The target is a bacterial DUF5615 family PIN-like protein: MTLLVDMNLPPTFASALESAGFSAVHWSDVGAPTADDFEILAWARQHGRVLITHDLDFSAILAASGDDAPSVVQLRAQDMLAPQLLQIVRMALTQHAAQIRRGALLSINEAGTRVRVLPLNR

The starting binder is a nanobody, numbered sequentially along its chain: QVQLVESGGGLVQAGGSLRLSCAASGAFDGIDTLTWFRQAPGKEREFVAAVKVRNGKTTYLPSVKGRFTISRDNAKNTVYLQMSSLKPEDTAVYYCGGFKDDDDDDDFDEEYWGQGTQVTVSS

This is the structural model for those sequences.
Amino acid sequence: MTLLVDMNLPPTFASALESAGFSAVHWSDVGAPTADDFEILAWARQHGRVLITHDLDFSAILAASGDDAPSVVQLRAQDMLAPQLLQIVRMALTQHAAQIRRGALLSINEAGTRVRVLPLNR
Amino acid sequence: QVQLVESGGGLVQAGGSLRLSCAASGAFDGIDTLTWFRQAPGKEREFVAAVKVRNGKTTYLPSVKGRFTISRDNAKNTVYLQMSSLKPEDTAVYYCGGFKDDDDDDDFDEEYWGQGTQVTVSS
């Protein structure tokens, strides 16, 4: 799977994901730092990328649009730079890869991962 | 539970303005994001605008950016869509929605939708 890392996460998180065997780019490498959430989500959909973000606004856009893509991974943990968080994200991407390929919204915190199949609220 | 009721739709000439209202009954405190979306006959549903309850951050569909403004009134549990410079392409049924994002339960069944209000823009 190919990943897009949002502006609210550091570029080093994208580098860490690449070191772990994923294809990842940071938004700062592909678009304007002032892009709004809809633009970032639309770009991810167009390029078949899974969006990794600390922002919760993408879920509301997906719910309102009824779109079945892109898959979004929301990181709800406070310590985004901890090696533990990277490992949790790696496990979640691996464990839920089939759902992510079909279209899913994942919410990840230190306690676990919650998964919803897209489209939301049919 | 939250119920959403849209109003303010109607027939308007191109270049005109309308203000849509969405009254929420029930607890407004559980909703993180308020949205508008629309659907024209034979077309897929389309995101229009969102506003984050906590900080007022807004996001818009590019074709409406600069013409539409989403806002809310906490005292009245009401969300608005101020539409200006309307075009025939804006003709659709407009729906408001609420999205509740909660770590602790089956959070995604907390999405709420109204019944819709018709907007028709004549050329």

All structures and outcomes here come from computer prediction, and none has been tested experimentally.

## Variant 1: position 111

With Glu111Asp in the binder's CDR3, the modelled interface deteriorates sharply. The original glutamate rests against the target's Ala63 and forms a salt bridge with its Arg116, while the aspartate version has no reliable predicted binding position. Aspartate keeps the charge but is one carbon shorter, so reach may matter here. The starting design remains the running best.

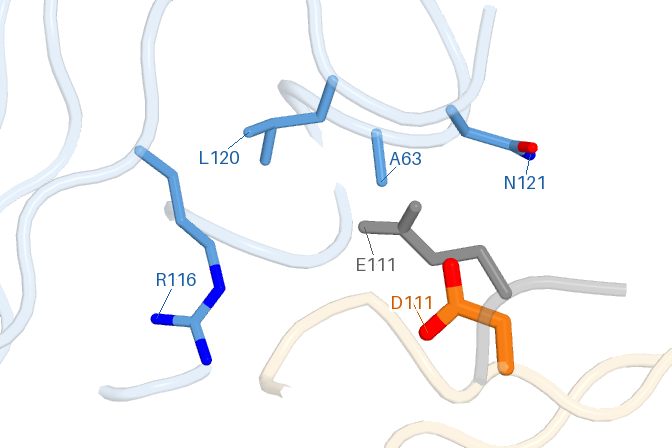
Glu111Asp near the target's Ala63 and Arg116, with the old side chain in gray, the new one in orange and target residues in blue. Throughout, dashed lines are the polar contacts of just the one model drawn; only those that persist from model to model count as bonds in the text.

## Variant 2: position 108

Phe108Val, also in CDR3, leaves the modelled interface about as good as before. The phenylalanine lies against the target's Leu105 and Arg116, whereas the smaller valine makes no consistent contact. Elsewhere, binder Lys57 loses its salt bridge to target Asp57. These contacts appear dispensable at this stage, but the substitution brings no gain and is not kept.

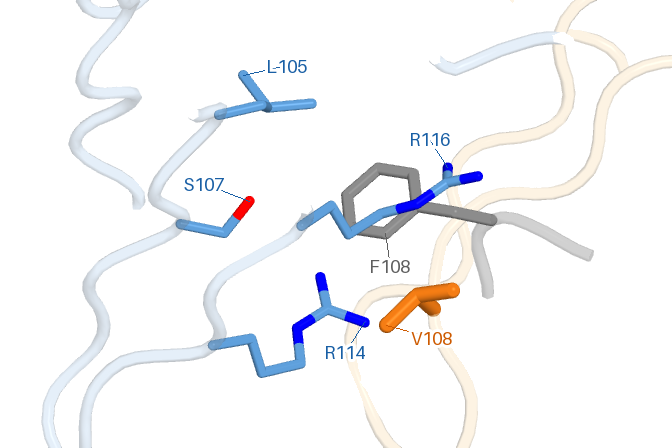
Phe108Val beside the target's Leu105, Ser107, Arg114 and Arg116.

## Variant 3: positions 57, 59 and 99

The modelled interface deteriorates badly under Lys57Asn/Thr59Asn/Phe99Met, and the nanobody can no longer be placed with confidence. In CDR2, Lys57 had paired with the target's Asp37, Asp55 and Asp57, while Thr59 sat against target Asp36, Asp37 and Phe38. In CDR3, Phe99 had covered the target helix at Ser59, Ala60 and Ala63. Losing a positive charge beside an acidic patch could hurt, as could trading a ring for a flexible chain, but the effects cannot be separated.

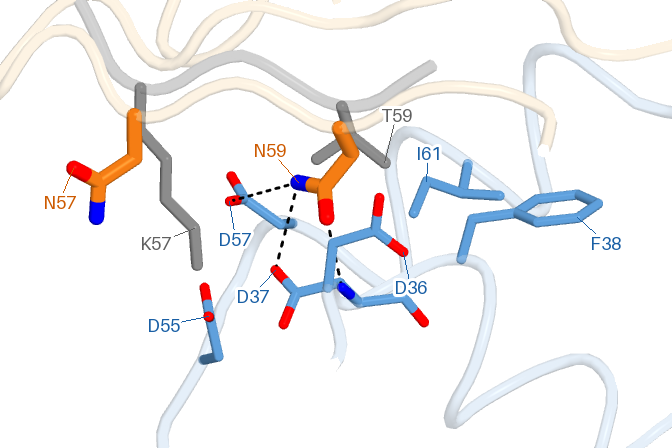
Thr59Asn and Lys57Asn with the target's Asp36, Asp37, Phe38, Asp55 and Asp57.

## Variant 4: positions 35, 101 and 103

Thr35Trp/Asp101Gln/Asp103Tyr causes a large deterioration in the modelled interface, leaving no dependable arrangement of the two proteins. Thr35 in CDR1 had fitted against the target's Ala60 and Ala64, where tryptophan may be too bulky. Both CDR3 aspartates had formed salt bridges with target Arg76, which neutral replacements cannot do. Either crowding or lost charge could be responsible.

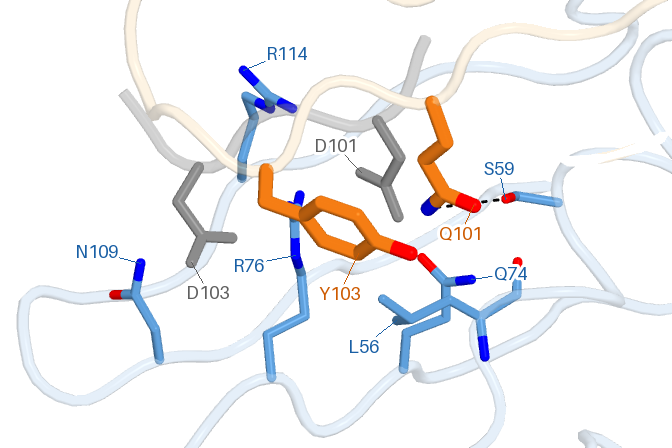
Asp103Tyr and Asp101Gln near the target's Gln74, Arg76, Asn109 and Arg114.

## Variant 5: position 111

When Glu111Ser is introduced, the modelled interface deteriorates steeply and the binder's placement becomes uncertain. Serine has neither glutamate's charge for the target's Arg116 nor its length for lying against Ala63. Since aspartate fared poorly even with the charge intact, a side chain that is too short is a plausible common cause.

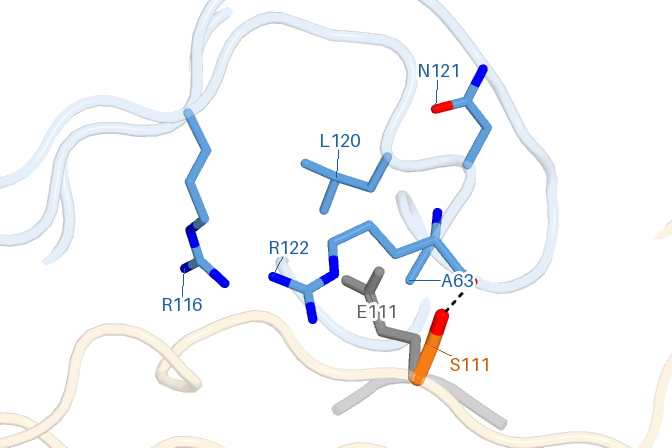
Glu111Ser with the target's Ala63, Arg116, Leu120 and Asn121.

## Variant 6: position 105

Asp105Phe makes the modelled interface deteriorate severely, with no trustworthy complex predicted. This CDR3 aspartate had hydrogen-bonded to the target's Arg114 through its backbone, which phenylalanine could in principle also do. The contact alone therefore does not explain the result. A large hydrophobic group may alter how this very acidic loop sits.

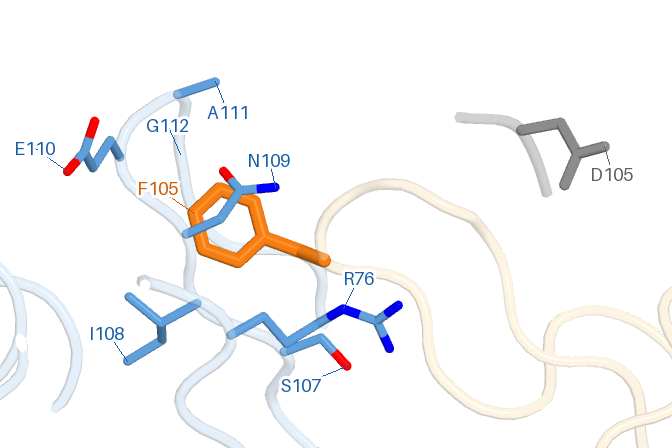
Asp105Phe, with the variant laid onto the earlier design's pose, near the target's Arg76, Ser107, Asn109 and Glu110.

## Variant 7: positions 33, 101 and 111

Combining Thr33Ile/Asp101Tyr/Glu111Leu, the modelled interface deteriorates greatly and no convincing binding position emerges. Thr33 in CDR1 had touched the target's Ala60, and the binder's Asp101 and Glu111 had paired with target Arg76 and Arg116 respectively. Removing both negative charges may be costly opposite those arginines, though no single substitution can be blamed.

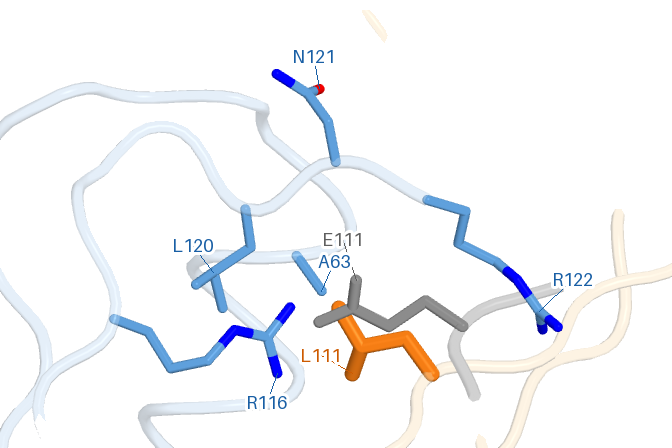
Glu111Leu beside the target's Ala63, Arg116, Leu120 and Asn121.

## Variant 8: position 57

After Lys57Arg in CDR2, the modelled interface holds roughly steady. Arginine keeps the salt bridges to the target's Asp37 and Asp55 but lacks the one to its Asp57. This acidic patch seems to accept either long, positive side chain. The running best keeps its lysine.

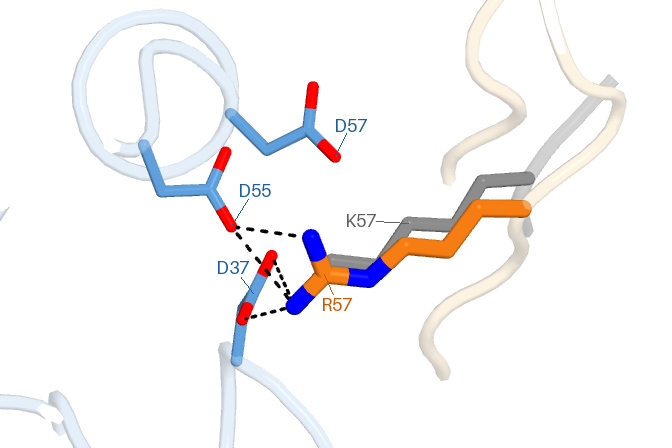
Lys57Arg facing the target's Asp37, Asp55 and Asp57.

## Variant 9: position 33

Thr33Val in CDR1 makes little difference to the modelled interface. Valine has threonine's shape with a methyl in place of the hydroxyl, and it touches the target's Leu56 as well as Ala60. The binder's Asp32 and Phe99 also reach Leu56, while its Lys57 loses the salt bridge to target Asp57. The extra packing yields no net benefit, so threonine stays.

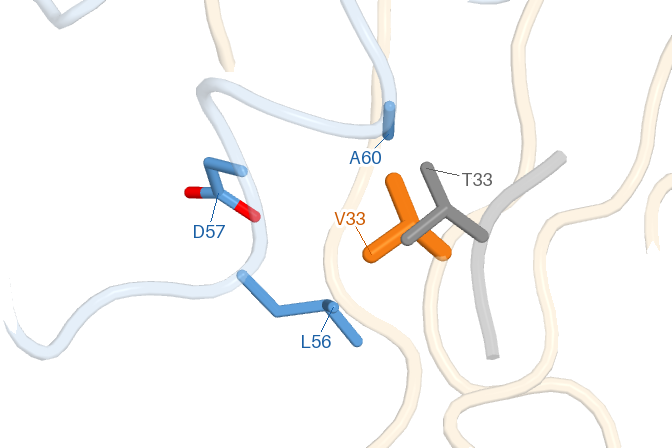
Thr33Val with the target's Leu56, Asp57 and Ala60.

## Variant 10: position 99

With Phe99Tyr in CDR3, the modelled interface improves. Tyrosine covers the same target residues as phenylalanine, Ser59, Ala60 and Ala63, so the contacts offer no clear explanation. A flat ring suits a helix face made of small side chains, and the added hydroxyl may be comfortable near the polar serine. This variant becomes the running best.

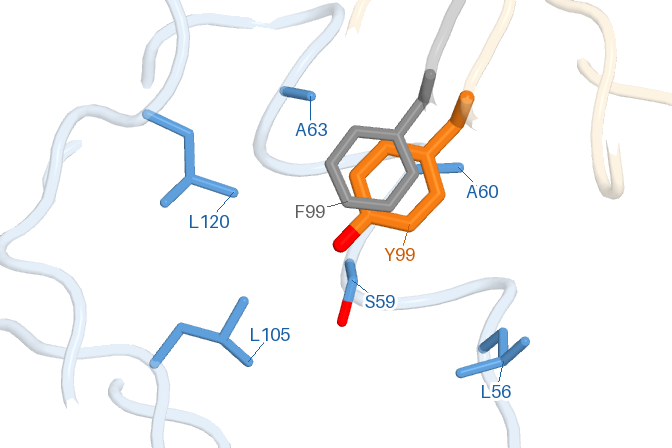
Phe99Tyr beside the target's Leu56, Ser59, Ala60 and Ala63.

## Variant 11: positions 57, 99 and 108

The modelled interface deteriorates with Lys57Gly/Tyr99Val/Phe108Val. Glycine gives up the lysine's salt bridges to the target's Asp37 and Asp55, and Val99 reaches only Ala60 of the helix face that tyrosine covered. At binder position 108, a faint touch on target Arg114 becomes a faint touch on Arg116, while binder Thr35 shifts from target Ala64 to Ala60. Phe108Val was neutral in the starting design, which casts suspicion on the other substitutions without distinguishing between them.

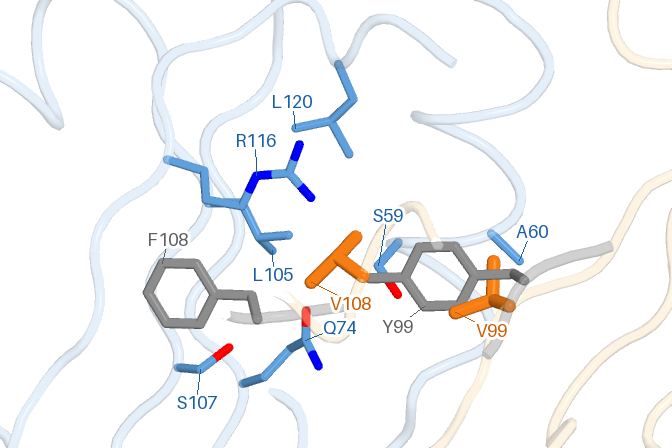
Tyr99Val and Phe108Val with the target's Ser59, Ala60, Leu105 and Arg116.

## Variant 12: position 32

Asp32Tyr in CDR1 brings a major deterioration of the modelled interface, and the prediction settles on no reliable complex. The aspartate has no stable target contact in the running best, so lost contacts cannot account for this. Tyrosine might crowd the neighbourhood or disturb the loop's shape.

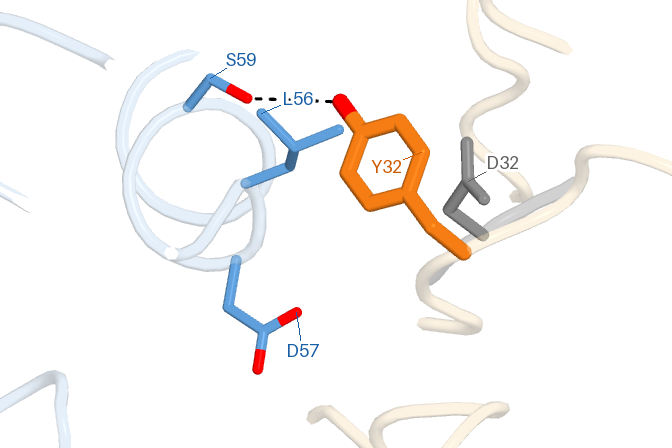
Asp32Tyr near the target's Leu56, Asp57 and Ser59.

## Variant 13: position 99

Under Tyr99Leu, the modelled interface deteriorates drastically and the binding position is left in doubt. Leucine is hydrophobic, but its branched shape probably cannot spread across the target's Ser59, Ala60 and Ala63 as a ring does. Hydrophobicity alone seems insufficient here.

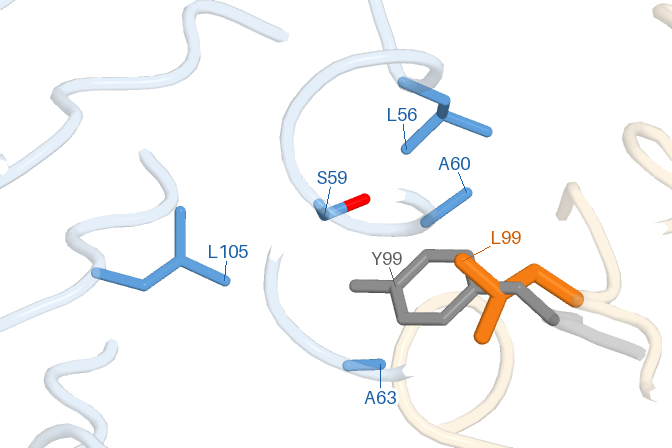
Tyr99Leu with the target's Ser59, Ala60, Ala63 and Leu105.

## Variant 14: positions 33, 105 and 108

Thr33Ser/Asp105Glu/Phe108Trp leads the modelled interface to deteriorate heavily, with no confident fit to the target. In the running best, Thr33 touches the target's Ala60, Asp105 has no consistent partner and Phe108 only grazes target Arg114. Such sparse contacts explain little. Both variants that alter binder Asp105 have fared poorly, which hints at a role in shaping the loop, but this one does not isolate it.

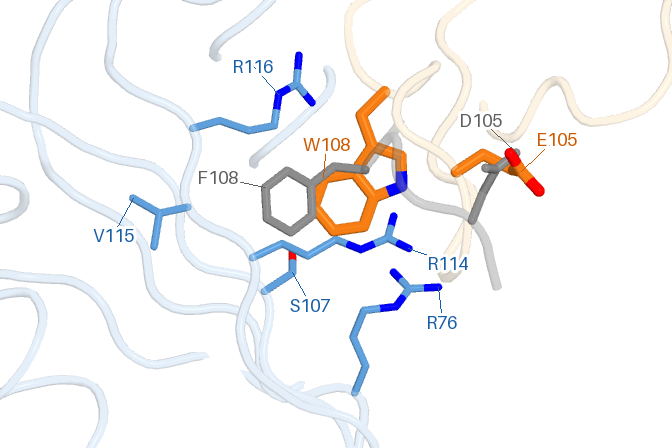
Phe108Trp and Asp105Glu near the target's Arg76, Ser107, Arg114 and Arg116.

## Variant 15: position 99

With Tyr99Thr, the modelled interface again deteriorates sharply, and the binder has no well-defined place on the target. Threonine offers a hydroxyl but far less surface to lay over the target's Ser59, Ala60 and Ala63. Together with the leucine result, this points to the aromatic ring as the key feature. The running best keeps Tyr99.

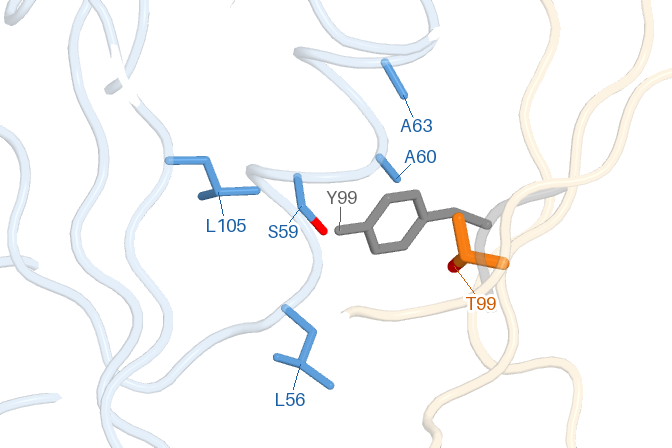
Tyr99Thr beside the target's Leu56, Ser59, Ala60 and Ala63.

## Variant 16: position 111

Glu111Tyr improves the modelled interface. The glutamate's salt bridge to target Arg116 is gone, but tyrosine lies against the target's Ala63, Ala64 and Asn121 and makes a backbone hydrogen bond to Asn121. The neighbouring binder residue, Glu110, takes over the Arg116 salt bridge and also gains a backbone hydrogen bond to Asn121.

Position 111 thus needs no charge of its own. A long side chain or broad ring may supply reach that aspartate and serine lack. Tyr111 joins Tyr99 in the running best.

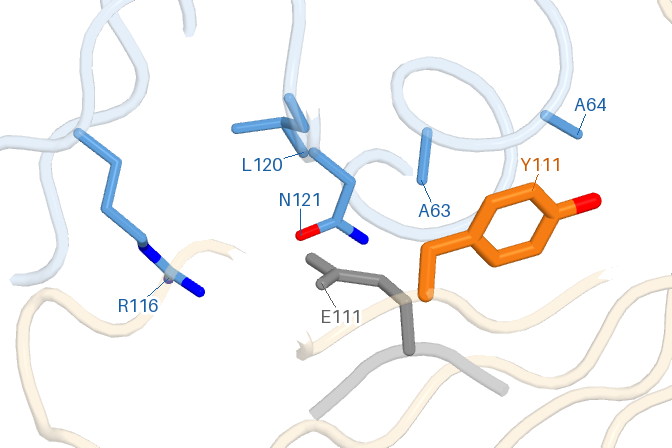
Glu111Tyr with the target's Ala63, Ala64, Arg116 and Asn121.

## Variant 17: positions 108, 109 and 110

With Phe108Trp/Asp109Pro/Glu110Arg in CDR3, the modelled interface improves. Phe108 and Asp109 had only brushed the target's Asn121. Now Trp108 spreads over the target's strand residues Leu105, Ser107, Arg114, Val115 and Arg116, with a backbone hydrogen bond to Arg116, and Pro109 nestles against Arg116 and Leu120. Arg110 gives up the glutamate's bonds to Arg116 and Asn121 and just grazes target Arg122. Further along the loop, binder Asp101 gains a hydrogen bond to target Gln74, and binder Asp103 gains hydrogen bonds to target Ser107 and, through its backbone, Arg114.

Tryptophan's broad ring suits both leucine and the long stems of arginines, and proline may steady the loop. Credit belongs to the set, however, especially as Trp108 also appeared in the much poorer variant 14. All three substitutions enter the running best.

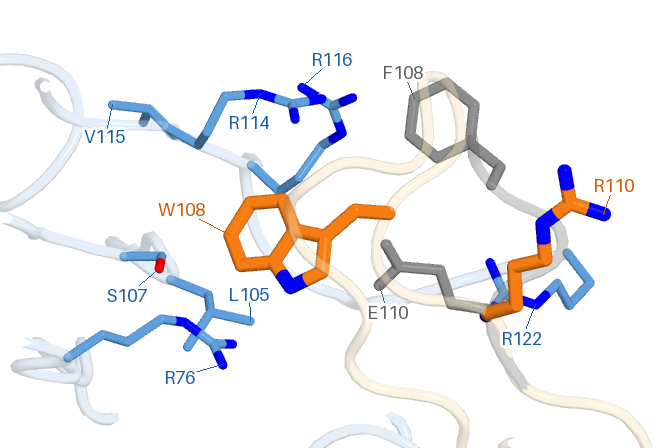
Phe108Trp and Glu110Arg, with the old binder laid onto the new pose, near the target's Leu105, Arg114, Arg116 and Arg122.

## Variant 18: positions 33, 107 and 111

Thr33Gln/Asp107Thr/Tyr111Glu makes the modelled interface deteriorate steeply, leaving the complex uncertain. Binder Thr33 had touched target Ala60, Asp107 had no lasting contact, and Tyr111 had lain against the target's Ala63, Ala64 and Arg122. Restoring glutamate removes a ring that helped earlier, though a longer side chain at 33 or an altered loop at 107 could also contribute. None is carried forward.

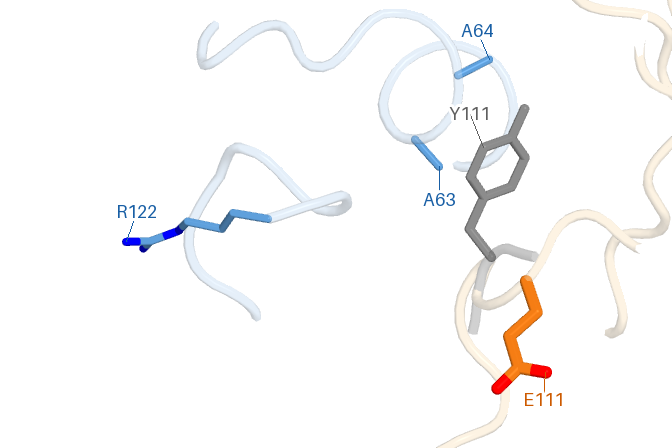
Tyr111Glu beside the target's Ala63, Ala64 and Arg122.

## What the target wants

The best design overall is variant 17, which carries Phe99Tyr/Phe108Trp/Asp109Pro/Glu110Arg/Glu111Tyr. Its modelled interface is confidently predicted and much improved over the start.

Its sequence is: QVQLVESGGGLVQAGGSLRLSCAASGAFDGIDTLTWFRQAPGKEREFVAAVKVRNGKTTYLPSVKGRFTISRDNAKNTVYLQMSSLKPEDTAVYYCGGYKDDDDDDDWPRYYWGQGTQVTVSS

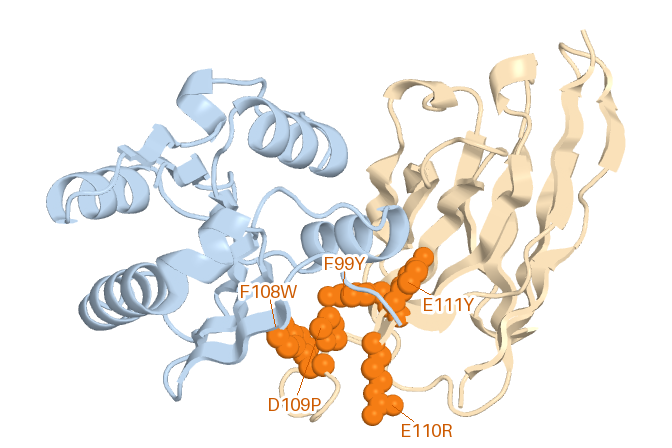
The whole final complex, with the target in pale blue, the binder in pale orange and the side chains that differ from the start as orange spheres.

The predictions favor aromatic rings over the target's alanine-rich helix. Tyrosine at binder position 99 covers Ser59, Ala60 and Ala63, and in the final model also hydrogen-bonds to Ser59. Tyrosine at 111 covers Ala63 and Ala64. Against the target's strands around Leu105 and Arg116, the favored binder segment is Trp108, Pro109 and Arg110 together.

Opposite charges flank this core in the model. The binder's Lys52 and Lys57 meet the target's acidic patch of Asp37, Asp55 and Asp57, with arginine tolerated at binder position 57. Binder Asp101 and Asp103 pair with target Arg76, although they were only ever changed alongside other residues. A compact threonine or valine fits binder position 33. The framework, never varied, also contributes: Phe47, Leu61 and Pro62 surround target Phe38, Phe37 and Arg45 engage the helix around target Ala64, and Lys65 pairs with target Asp36.

The predictions argue against non-aromatic side chains such as leucine or threonine at binder position 99, short ones at 111, and bulky rings in place of the binder's Asp32 or Asp105, even when those aspartates make little direct contact with the target.